Target, the stress response translation initiation inhibitor YciH from Candidatus Thermoplasmatota: MFIKIYVDVRRYGKKVTIIDGFDPKLVDLEEIAKMLKKKVAAGGTVKNGRIEIQGDHREKIAKILEDMGYTVEVL

Starting binder, a nanobody (VHH): EVQLVESGGGQVETGGSLRLSCQASGSNARIYGLAWFRQRPGKEREFVATINVIKDITTYGSSVKGRFTISRDNAKSTVYLQMNSLKPEDTAVYYCYAVSDRGASWGQGTQVTVSS

The two are predicted to dock like this:
């Protein structure tokens, strides 16, 4: 399972970290999002089959998921 | 990595039933998803069923919907696939699959053979 992490710049320059690659048919994305929000102390949501975390947390989230055993690409 | 052990495969006649089991053994891993896949002869591995481990919401592949039922027993760390009204095209190796805080894991597979 290959996970991609990138930043989307929203209105007024706000950054959102996007985590893409978890298949919503196979996993509860809300539970993964809950774990990530706790670990980076940020808000977030699940939208369009992707996890969104407020702020730019690309490197921290990549390390968390890599330490869990996932293959991660930071864009 | 979670270790997964499938059981319950075998040979059955068309119209028959089988119940597959998959046990997640020996791990304190937090499970985010559990699913069944199968690989039919000469085909790619395909999705069969999944269960949301928190909300108990189930999803099925179109070819098995209405005939197969996925369920789980949290106390035994086990997921089941009840297969009813079996057809020769259901002949495949069936794999358990888990996504956890220890990565994604596949079981070794259990053979199901449906005879005419």
């Amino acid at each position: 399972m290959f996970i991609k992490i990138y930043v989307d710049v929203r209105r007024y320059g706000k950054k959102v970290t996007i985590i893409d690659g978890f298949d919503p048919k196979l996993v509860d994305l809300e539970e993964i999002a809950k774990m990530l929000k706790k670990k980076v102390a940020a808000g977030g949501t699940v939208k369009n089959g992707r996890i969104e975390i407020q702020g730019d947390h690309r490197e921290k989230i990549a390390k968390i998921l890599e330490d869990m055993g996932y293959t991660v690409e930071v864009l | 990595e979670v270790q997964l052990v499938e059981s319950g495969g075998g040979q059955v006649e068309t119209g028959g039933s089988l119940r597959l089991s998959c046990q997640a053994s020996g791990s304190n891993a937090r499970i985010y998803g559990l699913a069944w896949f199968r690989q039919r002869p000469g085909k790619e591995r395909e999705f069969v069923a999944t269960i949301n481990v928190i909300k108990d919401i189930t999803t099925y592949g179109s070819s098995v919907k209405g005939r197969f039922t996925i369920s789980r027993d949290n106390a035994k760390s086990t997921v089941y696939l009840q297969m009813n009204s079996l057809k020769p095209e259901d002949t495949a190796v069936y794999y358990c699959y888990a996504v956890s805080d220890r990565g994604a894991s596949w079981g070794q597979g259990t053979q199901v053979t449906v005879s005419s």

The site comprised a target loop running from Lys25 to Asp28, the adjoining helix bearing Glu31 and Ile32, and a patch around Met68 and Tyr70. The binder's framework met the loop through Phe37, Phe47 and Thr50. CDR1 and CDR2 engaged the acidic region around Asp28 and Glu31, while CDR3 reached Val27, Met68 and Tyr70.

Residues are numbered sequentially along each chain, without an antibody numbering scheme. Every structure and binding outcome here was computed, and none was measured. Each design was made from, and compared with, the best one so far, called the working design.

## Design 1: p.Ala104Arg

Ala104 in the binder's CDR3 only grazed target Tyr70. With arginine there, the nanobody was predicted to bind worse, and the swap was dropped. The complex could not be modelled reliably, so poor accommodation of the long, charged side chain was only a possible explanation.

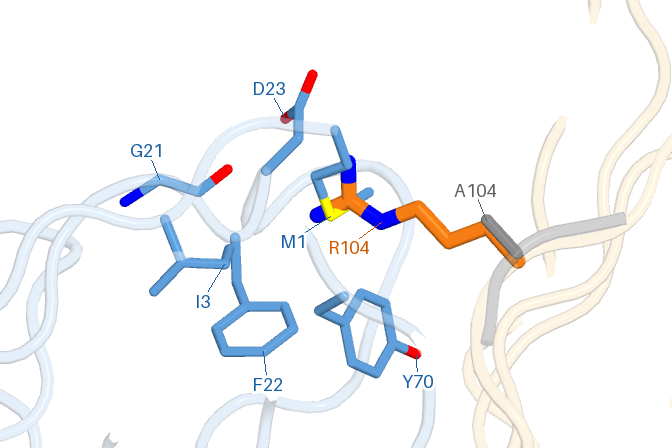
The p.Ala104Arg variant laid onto the earlier pose, with the old side chain gray, the new one orange and target residues, including Phe22, Asp23 and Tyr70, blue. Throughout, dashed lines are the polar contacts of just the one model drawn; the description keeps to bonds found in a majority of the models.

## Design 2: p.Lys55Glu

This swap reversed the charge of CDR2 Lys55, which had no consistent target contact. The result was a poorer predicted binder and was set aside. Its placement was uncertain, but the added carboxylate may have been repelled by nearby target Asp28 and Glu30.

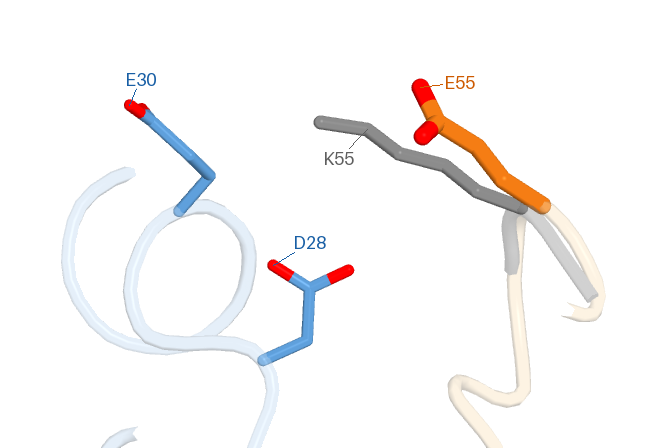
The p.Lys55Glu variant overlaid on the earlier pose, with target Asp28 and Glu30.

## Design 3: p.Tyr32Arg/p.Gly33Val

In CDR1, Tyr32 lay against target Glu31 and Ile32 and shared a backbone-to-backbone hydrogen bond with Asp28, while Gly33 brushed Leu26 and Val27. Replacing both was expected to reduce affinity, and neither swap was kept. No dependable binding geometry emerged. Loss of aromatic packing or crowding by valine could each have been responsible.

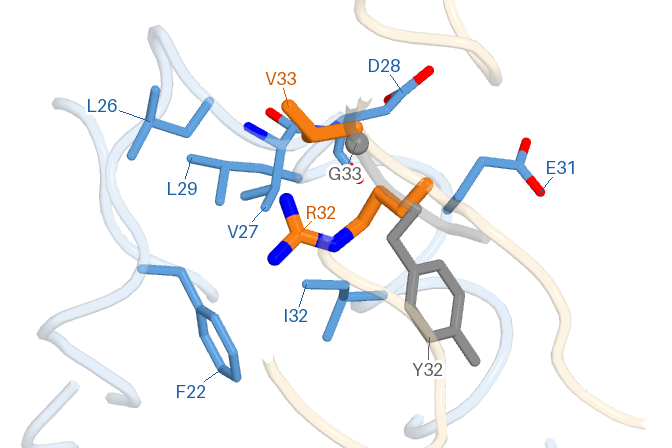
The p.Tyr32Arg/p.Gly33Val variant on the earlier pose, with target residues including Leu26, Asp28, Glu31 and Ile32.

## Design 4: p.Gly33Trp

Binder Gly33, in marginal contact with target Leu26 and Val27, was next changed alone. The tryptophan variant was predicted to bind worse and was discarded. It could not be placed with confidence, but both replacements of this glycine were consistent with there being little room beside the target loop.

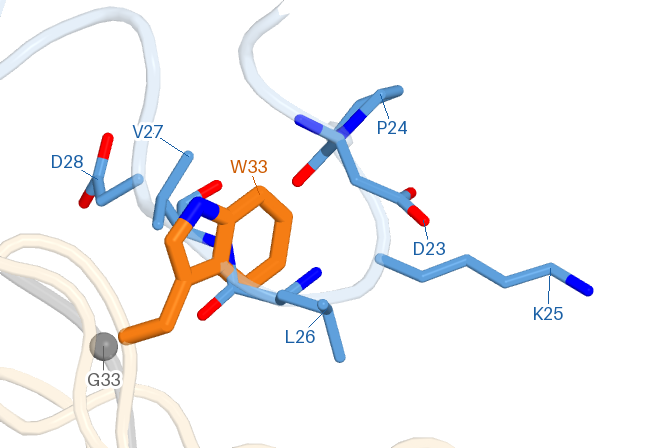
The p.Gly33Trp variant superimposed on the earlier pose, with target Asp23 through Asp28.

## Design 5: p.Tyr97Phe

This swap removed the hydroxyl from CDR3 Tyr97, which made only glancing contact with target Met1 and Leu26. The variant was a better predicted binder and became the working design. Phe97 settled against Leu26. A purely hydrophobic ring probably suited this leucine because it could approach without the cost of burying a polar group.

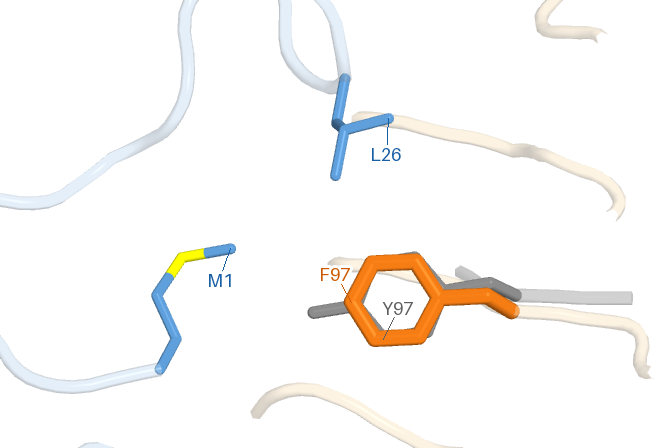
The p.Tyr97Phe swap with target Met1 and Leu26.

## Design 6: p.Lys55Tyr/p.Gly103Leu

Binder Lys55 now lay just within reach of target Asp28, and the backbone of CDR3 Gly103 hydrogen-bonded to Tyr70 and the Met68 backbone. Changing both gave a far poorer predicted binder, which was not retained. Its contacts could not be established. Leucine may have disturbed the close approach of the backbones, although its effect could not be separated from the tyrosine's.

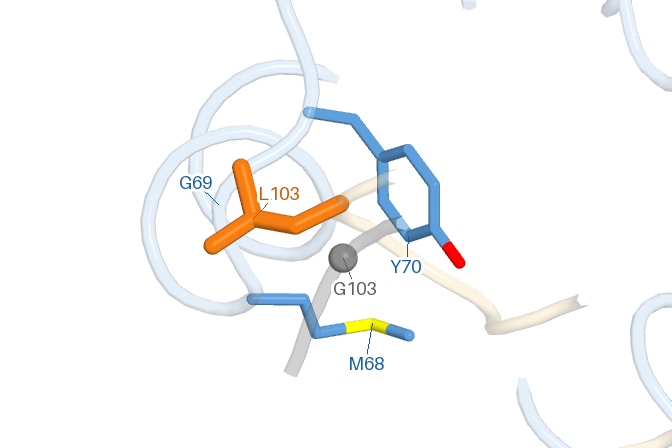
The p.Gly103Leu swap laid onto the earlier pose, with target Met68, Gly69 and Tyr70.

## Design 7: p.Val99Met

CDR3 Val99 nestled against target Val27 and Tyr70. Methionine in its place was expected to reduce affinity sharply, so valine stayed. The modelling gave no trustworthy arrangement. Since both residues are hydrophobic, shape seemed the likelier cause, with a compact, branched side chain fitting where a longer, flexible one did not.

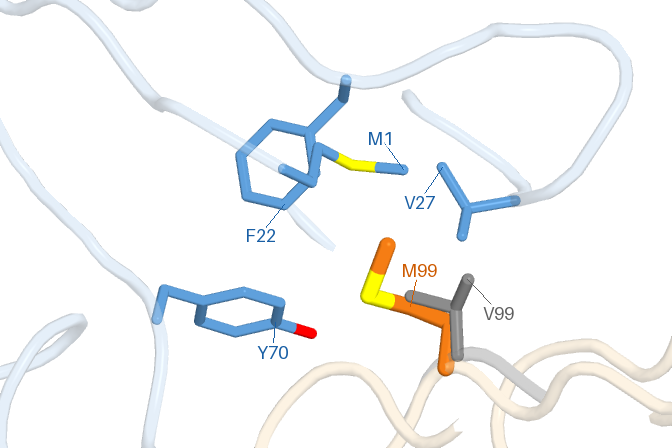
The p.Val99Met swap with target Met1, Phe22, Val27 and Tyr70.

## Design 8: p.Asp101Thr

Threonine replaced CDR3 Asp101, which skimmed target Met68. This design was predicted to bind worse and was dropped. Thr101 actually made fuller contact with Met68, so the contacts did not explain the outcome.

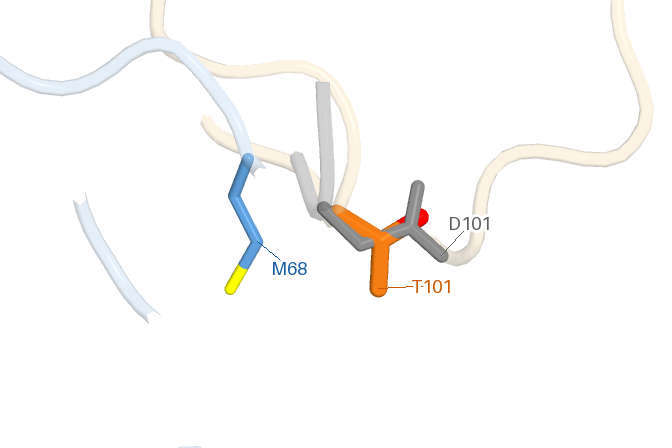
The p.Asp101Thr swap beside target Met68.

## Design 9: p.Asp101Glu/p.Gly103Asp

Binder Asp101, lightly touching target Met68, was lengthened, and aspartate replaced Gly103, whose backbone bonded to Met68 and Tyr70. The pair was predicted to bind far worse and was rejected. No reliable complex was obtained. Losing the glycine was again a plausible cause, but neither swap was isolated here.

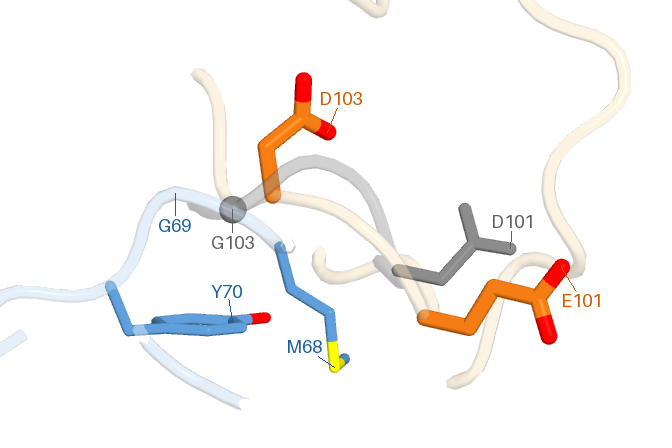
The p.Asp101Glu/p.Gly103Asp variant on the earlier pose, with target Met68, Gly69 and Tyr70.

## Design 10: p.Ile54Arg

CDR2 Ile54 rested against target Glu31. Arginine at this position was expected to enhance affinity and joined Phe97 in the working design. Arg54 preserved the packing and added salt bridges to Asp28 and Glu31, although binder Asn52 lost its hydrogen bond to Asp28. Matching the acidic surface with a positive charge apparently outweighed that loss.

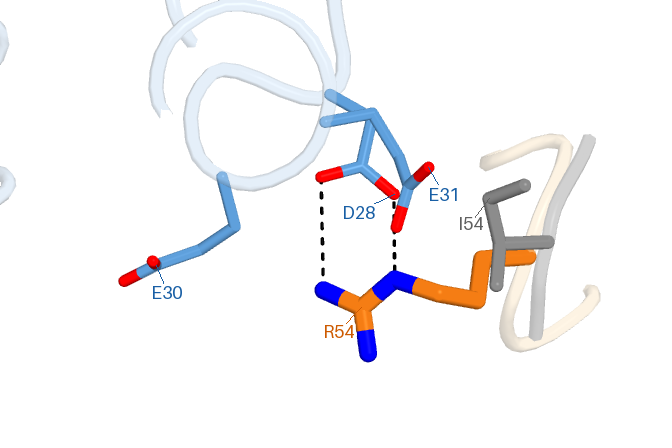
The p.Ile54Arg swap with target Asp28, Glu30 and Glu31.

## Design 11: p.Arg54Pro

Binder Arg54, paired with target Asp28 and Glu31, was changed to proline. This made a poorer predicted binder, and arginine was retained. Pro54 still touched Glu31 but could form no salt bridges.

Elsewhere, binder Tyr32 lost its backbone bond to Asp28 and Phe47 its contact with Leu26. New contacts formed from Tyr32 and Asn52 to target Val27, and from Thr50 to Leu26, but they seemingly did not make up for the losses.

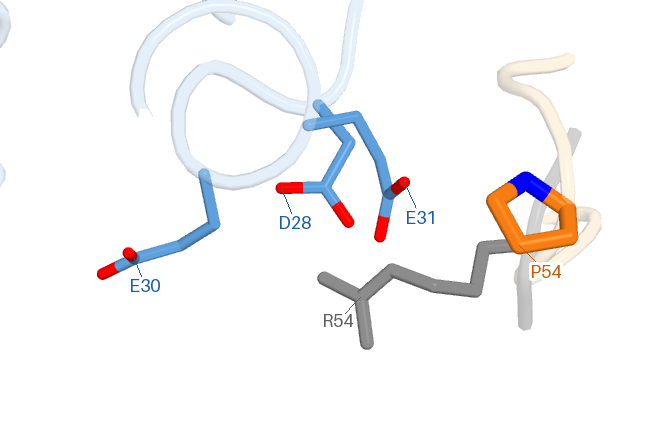
The p.Arg54Pro swap with target Asp28, Glu30 and Glu31.

## Design 12: p.Gly103Ser

Binder Gly103, with its backbone hydrogen bonds to target Met68 and Tyr70, was changed alone to serine. The variant was a far poorer predicted binder and was abandoned. Its position on the target remained unresolved. Sensitivity to so small a side chain suggested that the loop needed glycine's minimal size or unusual backbone angles, in keeping with the designs carrying leucine or aspartate there.

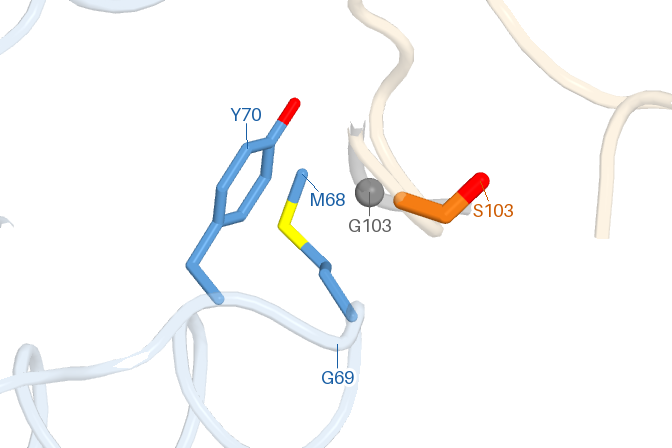
The p.Gly103Ser variant overlaid on the earlier pose, with target Met68, Gly69 and Tyr70.

## Design 13: p.Leu34Ile/p.Asp101Ser

CDR1 Leu34 and CDR3 Asp101 made faint contact with target Leu26 and Met68, respectively. With both swapped, the nanobody was predicted to bind better, and both changes entered the working design.

Ile34 and Ser101 remained just as peripheral. However, binder Asn52 regained its hydrogen bond to target Asp28 and lay against it, and Val99 gained contact with target Phe22. The benefit was therefore probably indirect, and could not be assigned to either swap alone.

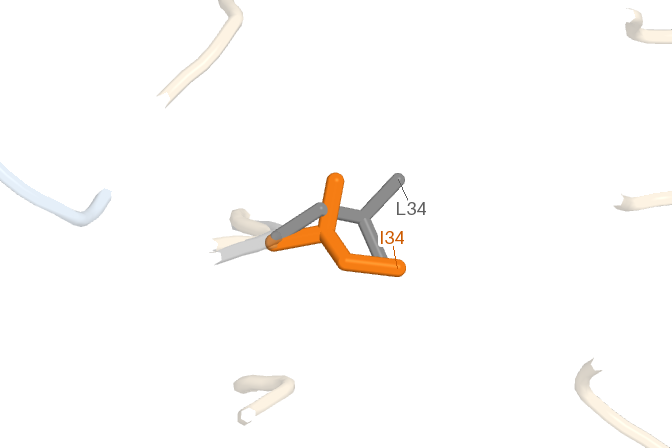
The p.Leu34Ile swap, with no target residue near enough to be drawn.

## Design 14: p.Ser100Val

The backbone of CDR3 Ser100 hydrogen-bonded to target Tyr70. A swap to valine was expected to reduce affinity greatly and was not adopted. There was no credible pose to inspect. Valine branches close to the backbone and restricts its conformation, which may have distorted the loop that presented this bond.

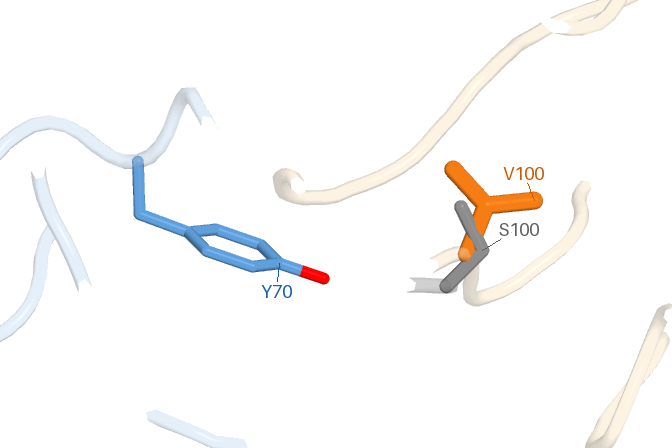
The p.Ser100Val variant laid onto the earlier pose, with target Tyr70.

## Design 15: p.Arg102Asn

CDR3 Arg102 had only a tenuous contact with target Met68. The asparagine variant was a poorer predicted binder, leaving the working design unchanged. Asn102 touched Met68 just as lightly, so the contacts offered no explanation.

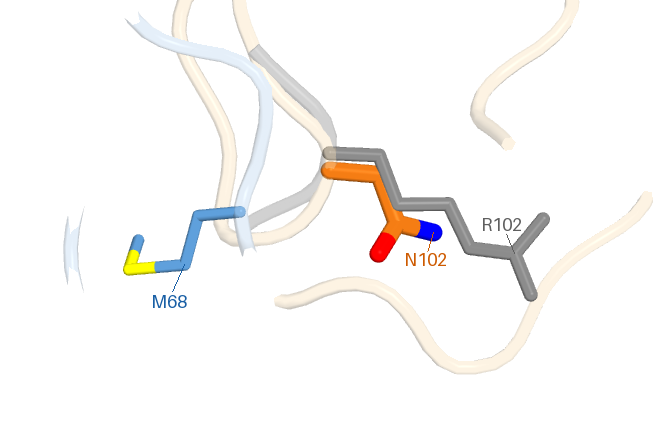
The p.Arg102Asn swap beside target Met68.

## Design 16: p.Arg54Lys

In the working design, binder Arg54 now formed salt bridges with target Asp28, Glu30 and Glu31, and lay along Glu31. With lysine instead, the nanobody was predicted to bind far worse, so arginine stayed.

Lys54 kept only the packing and salt bridge with Glu31, and came near the like charge of target Lys34. Arginine's broad guanidinium group probably spanned the acidic cluster as lysine's amine could not. Repulsion from Lys34 might also explain why the setback was larger than for uncharged proline, though that was tested in an earlier working design.

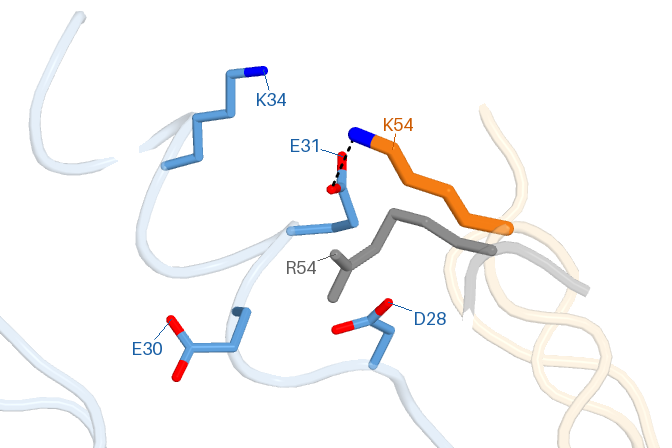
The p.Arg54Lys swap with target Asp28, Glu30, Glu31 and Lys34.

## Design 17: p.Asn52Arg

CDR2 Asn52 sat against target Asp28 and hydrogen-bonded to it. Arginine here was expected to reduce affinity substantially and was not kept. Arg52 bonded to the backbone of target Pro24 and stretched across Leu26, Val27 and Asp28, but the hydrogen bond to Asp28 disappeared, as did binder Arg54's salt bridge to that residue. The larger side chain seemed to gain its contacts at the expense of more valuable ones.

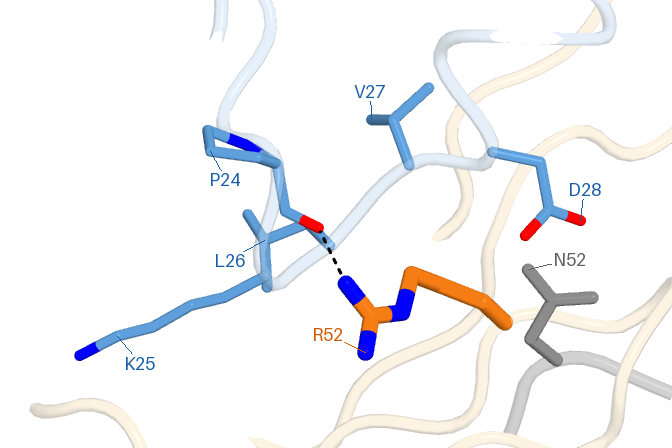
The p.Asn52Arg swap with target Pro24 through Asp28.

## Overall result and target preferences

The best design carried p.Leu34Ile/p.Ile54Arg/p.Tyr97Phe/p.Asp101Ser. It was a far better predicted binder than the starting nanobody, with moderate confidence in its modelled interface.

Final sequence: EVQLVESGGGQVETGGSLRLSCQASGSNARIYGIAWFRQRPGKEREFVATINVRKDITTYGSSVKGRFTISRDNAKSTVYLQMNSLKPEDTAVYYCFAVSSRGASWGQGTQVTVSS

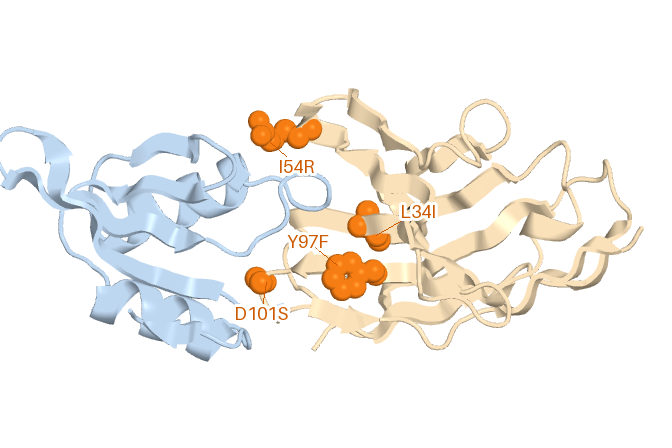
The whole final complex, with the target pale blue, the binder pale orange and side chains that differ from the start as orange spheres.

At the target's acidic patch of Asp28, Glu30 and Glu31, the predictions favored well-placed positive charge. Binder position 54 did best with arginine, supported in the final model by salt bridges from Arg30 to Glu31 and from Lys55 to Glu30. The short, polar Asn52 and the backbone of Tyr32 held target Asp28, while Tyr32 also covered Glu31 and Ile32.

On the hydrophobic surface, they favored nonpolar side chains of matching shape. Binder Phe37, Phe47 and Phe97 gathered around target Leu26, with Thr50 and Thr59 against neighboring Lys25, though of these only position 97 was varied. The compact Val99 fitted among target Met1, Phe22, Val27 and Tyr70. At Met68 and Tyr70, CDR3 hydrogen-bonded through its backbone, and the preferred residues were serine at 100 and glycine at 103.

The predictions disfavored bulk at binder positions 33, 52 and 104, glutamate at 55, lysine or proline at 54, methionine at 99, valine at 100 and even a small side chain at 103. Threonine at 101 and asparagine at 102 also fared worse, for unclear reasons. Overall, they favored a binder that spanned the acidic patch with arginine, surrounded Leu26 with phenylalanines and preserved the close backbone approach of CDR3.